Biochemist: A tyrosine on a beta strand marks this site on a YokE-like PH domain-containing protein from Eubacteriales.

The target sequence is MRGDVEKLLKQDGVHLWQADRNRMEALCGMLAENESVKLVLVGQLNVYYGAVPVPEQINAAVCITDLGILIYGKVWKNEISLRKPWRKLSSFDTSAGKISGVHLALSDAGRKYLFTENYRGRVSEQHKDELEKIKQAYYYTDQE

The starting nanobody is EVQLVESGGGLVQAGGSLRLSCVASGIDLEDSLTAWYRQPPGNERDWVATILSEITLYADSVKGRFTVSRDNAKNTLYLQMNSLEPEDTATYYCWDNFRKIWGQGTLVTVSS

Computed backbone of the complex, before any changes:
């Protein structure tokens, strides 16, 4: 586990089960050496692409950095790995539920990705605020 | 008991408009991930649109023509369909991801 990611998890008071730890380690393997991690999330992923049977949600981890967004999901033998630089995002929508954590939505290659964070009380409220700062710093700046 | 009941389907001419409704009971749609799917005759069920909180997502084939929305006071999900084409002909289904349930479906037929 990369030290900056481990520090963020400790600050959030997140104790990862082994499967979620494995997903976060896979994300760490995709990070560039000088890439600065700003937020890490654990939750569920839905992927939409037309003729798809109703999917079960896929357990996933998200890493948001100064360079972009990384998503890694794995359920059994099915694996989803996504890395999107900020300048390549055509859409990036966020929200939060009354009883759920933050929600992220983005598009890639004709697919729509919807991530729902596992709720963790005050930490999830802090993640909502941090996401808005990240959007102002990296997403809206690149859309100009 | 959780139920989703679709309505508003029917026969419409190409270029026309139609609004579908999905009335929910036993769950609060405001706090749920809900979607519209459609099944063309003889084909598999296709994703159309999803709504979660303030987030809406659309299949590329319907983007700009269809709008998903929710009325929390009526606990009802809507699909406004404009500029309808014959390939939009399908049975339309409401789906709730929280409870893993489907509605019964409502048939939309778009004629030339």
């Amino acid at each position: 586990m990369r030290g900056d990611v481990e520090k963020l998890l400790k600050q959030d008071g997140v104790h990862l089960w082994q499967a979620d730890r494995n997903r976060m380690e896979a994300l760490c393997g995709m990070l560039a050496e000088n890439e600065s991690v700003k937020l890490v999330l654990v939750g569920q992923l839905n992927v939409y692409y037309g003729a798809v049977p109703v999917p079960e949600q896929i357990n996933a981890a998200v890493c948001i950095t100064d360079l972009g967004i990384l998503i890694y999901g794995k359920v059994w033998k099915n694996e989803i790995s996504l890395r999107k630089p900020w300048r390549k995002l055509s859409s990036f929508d966020t929200s939060a539920g009354k009883i759920s954590g933050v929600h992220l939505a983005l598009s890639d290659a004709g697919r729509k990705y919807l991530f729902t964070e596992n709720y963790r009380g005050r930490v999830s409220e802090q993640h909502k605020d941090e996401l808005e700062k990240i959007k102002q710093a990296y997403y809206y700046t690149d859309q100009e | 008991e959780v139920q989703l009941v679709e309505s508003g389907g029917g026969l419409v001419q190409a270029g026309g408009s139609l609004r579908l409704s999905c009335v929910a009971s036993g769950i609060d749609l405001e706090d749920s991930l809900t979607a519209w799917y459609r099944q063309p005759p003889g084909n598999e069920r296709d994703w159309v649109a999803t709504i979660l909180s303030e987030i809406t997502l659309y299949a590329d084939s319907v983007k700009g023509r269809f709008t998903v929305s929710r009325d929390n006071a009526k606990n009802t999900l809507y699909l406004q369909m404009n500029s309808l084409e014959p390939e939009d002909t399908a049975t339309y289904y409401c789906w709730d991801n929280f409870r893993k349930i489907w509605g019964q479906g409502t048939l939309v037929t778009v004629s030339s």

With each chain numbered sequentially, how do they meet?

Structural biologist: Every structure and outcome here is predicted, and none is measured. The binder's CDR2 lies across target strands carrying that tyrosine, Tyr48, along with His103 and Leu114. In its framework, Trp47 rests on target Tyr48 and Asp60 forms a salt bridge with target Lys112. Each trial mutates the incumbent, the best binder so far.

Biochemist: How does the first trial, Ser53Pro/Asn97Arg, fare?

Structural biologist: It ranks far worse, with no reliable pose. Originally, CDR2's Ser53 grazes target Ser95, and CDR3's Asn97 grazes target Asn46 and Gln57. Proline restricts the backbone and arginine adds bulk and charge, so either could be responsible.

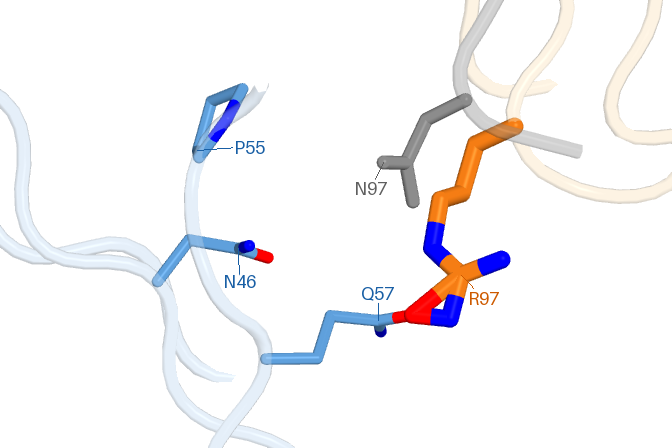
Asn97Arg near target Asn46, Pro55 and Gln57, with the old side chain gray, the new one orange and target residues blue. Only one of the repeated predictions is pictured each time, with dashes for its possible hydrogen bonds; the text follows the consensus of the predictions, so the two can differ.

Biochemist: What about Thr50Gly?

Structural biologist: That is far inferior by the score. Thr50, in CDR2, packs against target Tyr48. Glycine removes that side chain, probably leaving a gap, and the model cannot place the binder confidently.

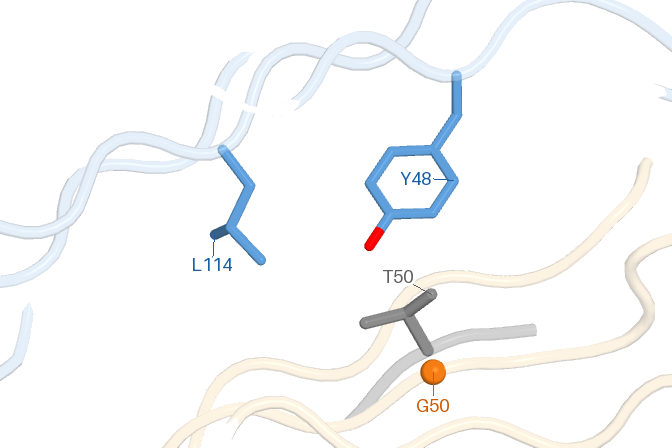
Thr50Gly beside target Tyr48 and Leu114.

Biochemist: And Asn97Gln?

Structural biologist: It ranks better and becomes the incumbent. The longer amide brushes target Val54 as well as Asn46, Pro55 and Gln57, though such faint contacts hardly explain the gain.

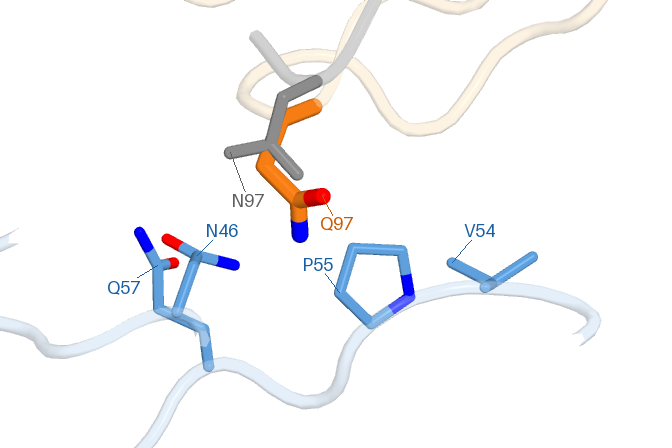
Asn97Gln near target Asn46, Val54, Pro55 and Gln57.

Biochemist: What does Asp31Arg/Glu54Asp/Leu57Trp/Phe98Asp do?

Structural biologist: The result ranks far worse and has no convincing pose. In the incumbent, CDR1's Asp31 touches target Ile99, and CDR2's Leu57 nestles against target Tyr48, Lys112 and Leu114, while the other two positions make little contact. Charge reversal or tryptophan's bulk might disrupt this, but the effects are inseparable.

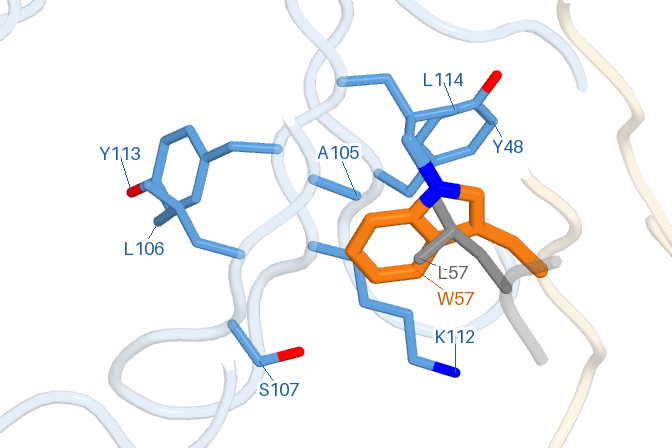
Leu57Trp among target residues including Tyr48, Ala105, Lys112 and Leu114.

Biochemist: How about Leu33Ile, in CDR1?

Structural biologist: This one is superior by the score and is carried forward. Both side chains lean on target Leu114. Branching nearer the backbone may fit that hydrophobic neighbor better, although the contact itself is unchanged.

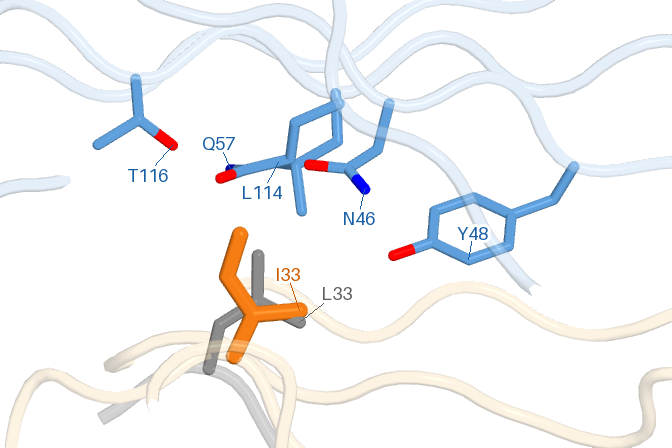
Leu33Ile near target Tyr48, Leu114 and Thr116.

Biochemist: What follows from Tyr58Ala/Trp95Tyr?

Structural biologist: The pair ranks worse. CDR2 position 58 skims target Lys112 either way, while CDR3 position 95 trades a light touch on target Pro55 for packing on Val54. Binder Lys63 also approaches target Lys112, so repulsion may contribute.

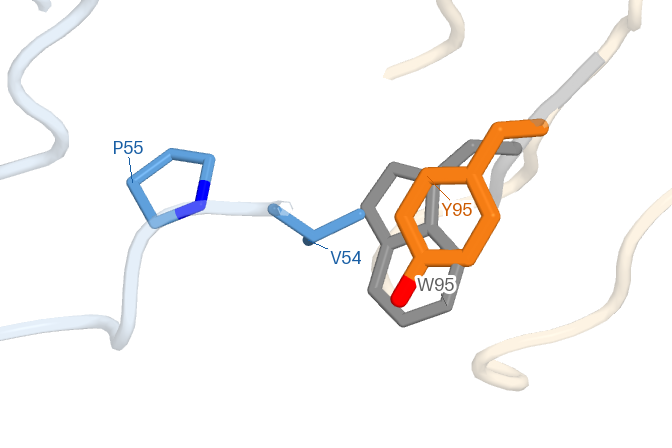
Trp95Tyr beside target Val54 and Pro55.

Biochemist: And Leu52Tyr, in CDR2?

Structural biologist: By the score it is far inferior. Leu52 sits against target His103 and Leu114, whereas the tyrosine variant finds no dependable pose. The space is presumably too tight for the ring.

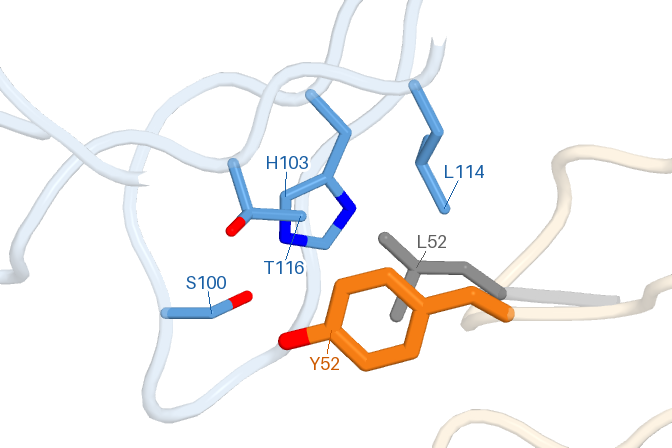
Leu52Tyr near target Ser100, His103, Leu114 and Thr116.

Biochemist: Where does Asp28Thr/Asp31Glu/Leu52Val/Gln97Asn land?

Structural biologist: It ranks better, and all these mutations enter the incumbent. Binder Asp31 touched target Gly97 and hydrogen-bonded to the Lys98 backbone; the longer Glu31 packs on target Ile99 and bonds to Ser100, including its backbone. Binder Val52 retains target His103 and Leu114, and binder position 97 switches its hydrogen bond from target Asn46 to Gln57. Position 28 has no steady contact either way.

Elsewhere, binder Arg45 gains a backbone hydrogen bond with target Val52, while binder Ile55 and Leu57 lose target Leu114 and Lys112, respectively. No single mutation can take the credit.

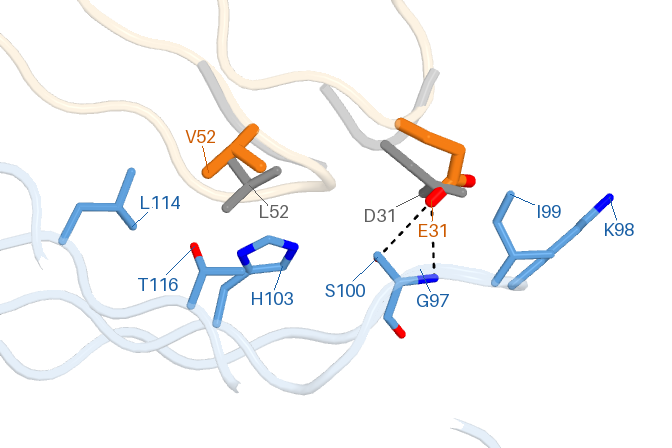
Asp31Glu and Leu52Val near target Ile99, Ser100, His103 and Leu114.

Biochemist: What happens with Ser53Asp/Ile55Trp?

Structural biologist: That combination ranks far worse, without a trustworthy pose. The incumbent's Ser53 hydrogen-bonds to target Ser95, and its Ile55, also in CDR2, spans target Asp93 to Ser95 and His103 to Ala105. A new charge or a large ring could spoil that close fit.

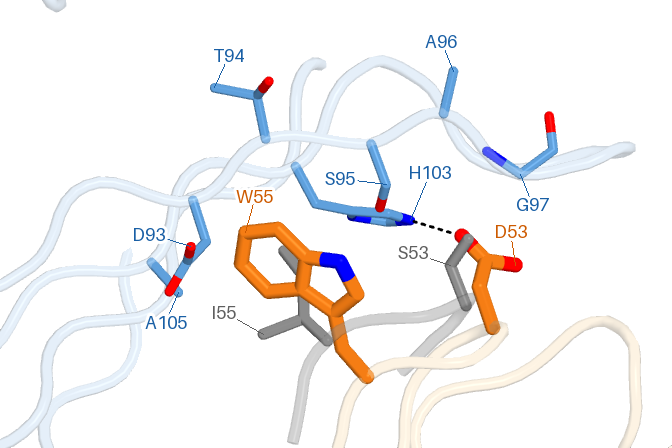
Ser53Asp and Ile55Trp near target Asp93, Ser95, His103 and Ala105.

Biochemist: And Thr50Ile?

Structural biologist: It is far inferior by the score. Isoleucine still meets target Tyr48, but the interface shifts. Binder Tyr37 moves from target Pro55 to Pro53, and binder Trp95 gains target Val54. The hydrogen bonds from binder Glu31 to target Ser100 and from binder Arg45 to target Val52 are lost. Given the glycine result, threonine's size or hydroxyl seems to matter.

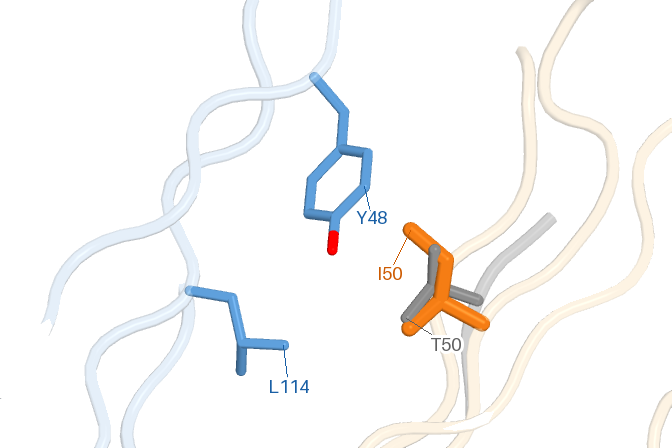
Thr50Ile beside target Tyr48 and Leu114.

Biochemist: What does Asn97Gln do in this background?

Structural biologist: It ranks about the same, so Asn97 stays. Both amides pack on target Gln57, and the hydrogen bond moves from there to target Asn46. Glutamine's earlier advantage apparently depends on context.

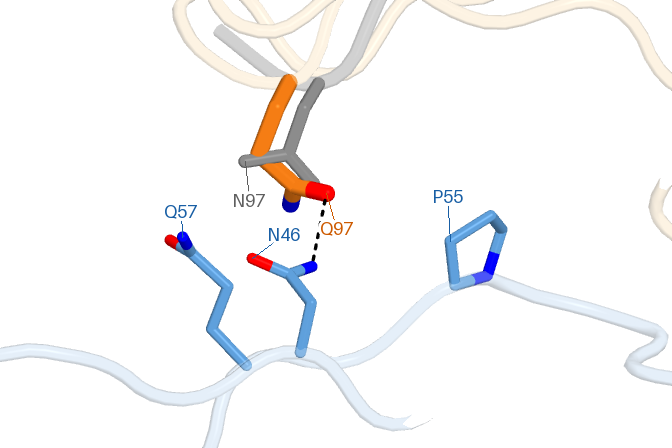
Asn97Gln near target Asn46, Pro55 and Gln57.

Biochemist: How does Leu57Asn compare?

Structural biologist: It ranks far worse, and the pose becomes uncertain. Leu57 covers target Tyr48 and Ala105, a nonpolar surface that probably offers an amide little in return for shedding water.

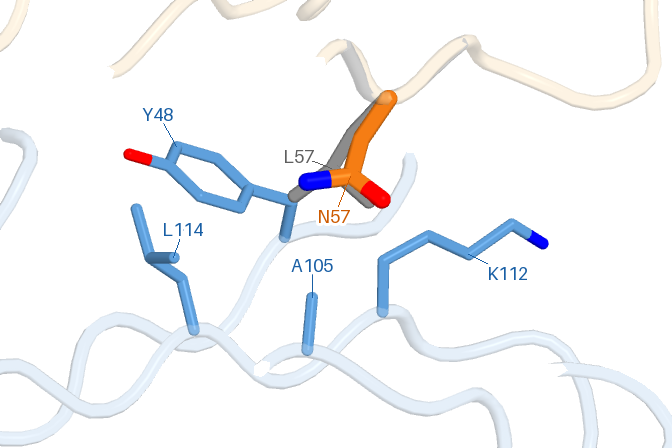
Leu57Asn, laid onto the earlier design's pose, near target Tyr48, Ala105, Lys112 and Leu114.

Biochemist: And Ile55Asn?

Structural biologist: The variant is far inferior by the score, with no settled placement. Isoleucine bridges the target strands bearing Ser95 and His103. Although several neighbors are polar, this spot seems to need hydrophobic packing that asparagine cannot supply.

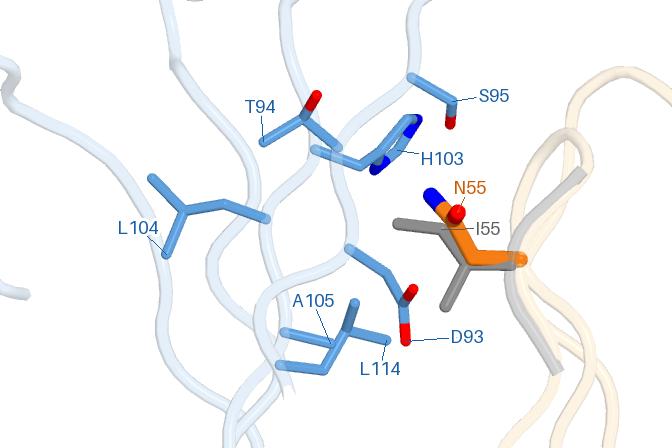
Ile55Asn, laid onto the earlier design's pose, near target Asp93, Ser95, His103 and Ala105.

Biochemist: What about Asn97Arg alone?

Structural biologist: Alone, it ranks far worse. Arginine still lies against target Gln57 but drops the hydrogen bond. Binder Tyr37 and Trp95 gain target Pro53 and Val54, while binder Arg45 and Trp102 lose target Val52 and Pro55. The long, charged side chain may displace the binder along this loop.

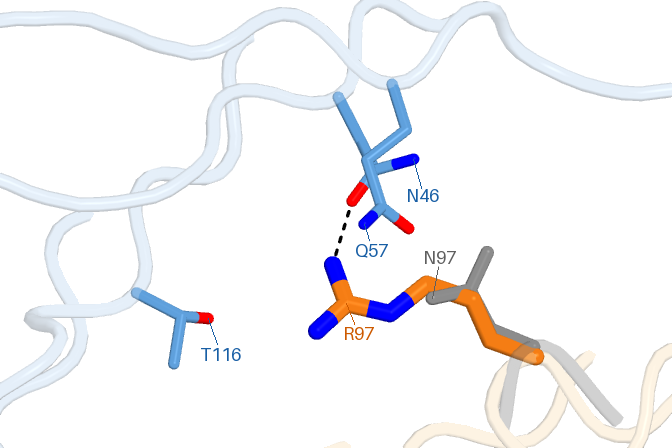
Asn97Arg near target Asn46, Gln57 and Thr116.

Biochemist: How does Glu31Met/Val52Leu/Glu54Gln/Leu57Tyr turn out?

Structural biologist: It too ranks far worse, lacking a credible pose. Methionine cannot reproduce Glu31's side-chain hydrogen bonding to target Ser100, and tyrosine may crowd target Tyr48 and Ala105. Earlier incumbents accommodate Leu52 against target His103, and Glu54 only grazes target Ser95, so those mutations seem less suspect, though none is isolated.

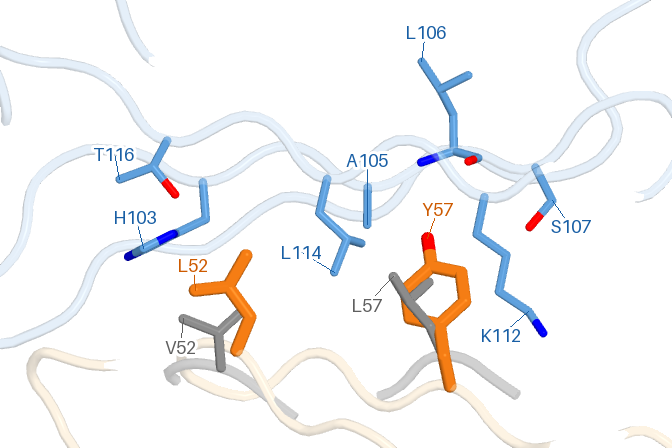
Val52Leu and Leu57Tyr near target His103, Ala105, Lys112 and Leu114.

Biochemist: And Ser53Trp?

Structural biologist: By the score, tryptophan is far inferior. Serine's hydrogen bond to target Ser95 gives way to an unresolved pose, suggesting there is little room here.

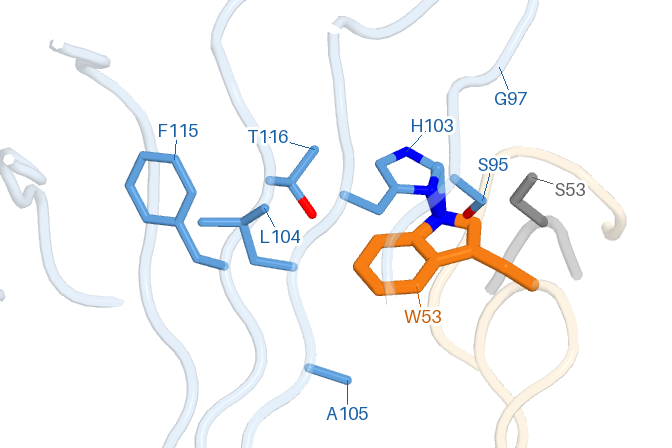
Ser53Trp near target Ser95, Gly97 and His103.

Biochemist: What about Ser53Thr/Glu54Gly?

Structural biologist: This ranks better and becomes the incumbent. Thr53 hydrogen-bonds to target Ser95 through its own backbone, and Gly54, like the glutamate, scarcely touches that serine. Glycine might ease the CDR2 turn, or threonine might steady it, but their contributions are not separated.

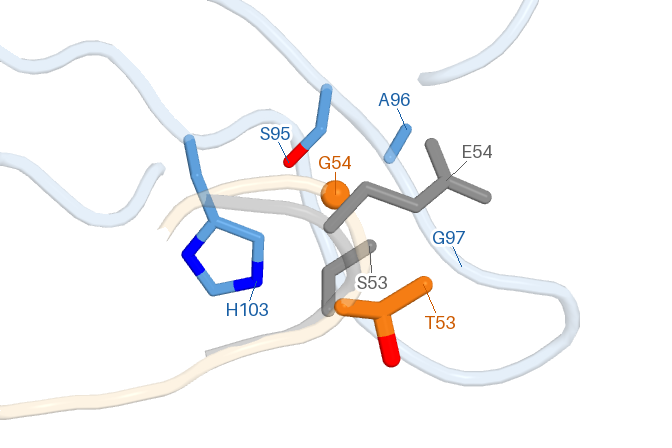
Ser53Thr and Glu54Gly near target Ser95, Ala96, Gly97 and His103.

Biochemist: Which design is best overall?

Structural biologist: That one, which ranks far better than the start and has a confidently predicted interface. It carries Asp28Thr/Asp31Glu/Leu33Ile/Leu52Val/Ser53Thr/Glu54Gly.

Its sequence is EVQLVESGGGLVQAGGSLRLSCVASGITLEESITAWYRQPPGNERDWVATIVTGITLYADSVKGRFTVSRDNAKNTLYLQMNSLEPEDTATYYCWDNFRKIWGQGTLVTVSS

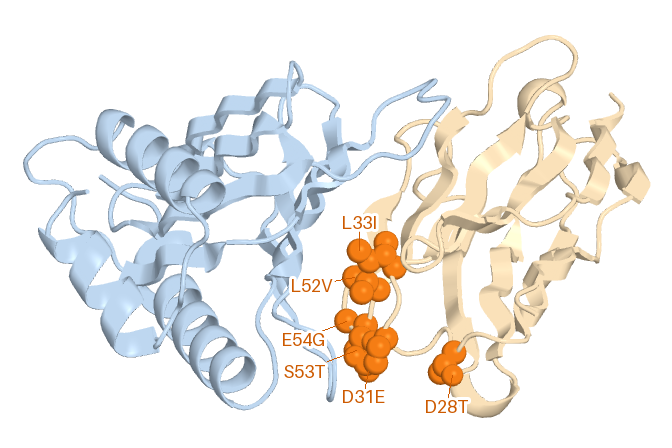
The final complex, with the target pale blue, the binder pale orange and side chains that differ from the start as orange spheres.

Biochemist: So what does this target want from a binder?

Structural biologist: The predictions favor compact side chains against its strands: binder Ile33 on target Leu114, Thr50 on target Tyr48, Val52 on target His103 and Leu114, Ile55 across the target's Ser95 and His103 strands, and Leu57 on target Tyr48 and Ala105. Binder position 53 suits a small residue that hydrogen-bonds to target Ser95, and position 97 a neutral amide near target Gln57.

Around that core, the best model keeps binder Glu31 against target Gly97 and Ile99, binder Trp47 and Asp60 at target Tyr48 and Lys112, and binder Tyr37, Trp95 and Trp102 on target Pro55. Within the binder, the predictions argue against large aromatics at 52 or 53, asparagine at 55 or 57, glycine or isoleucine at 50, and arginine at 97.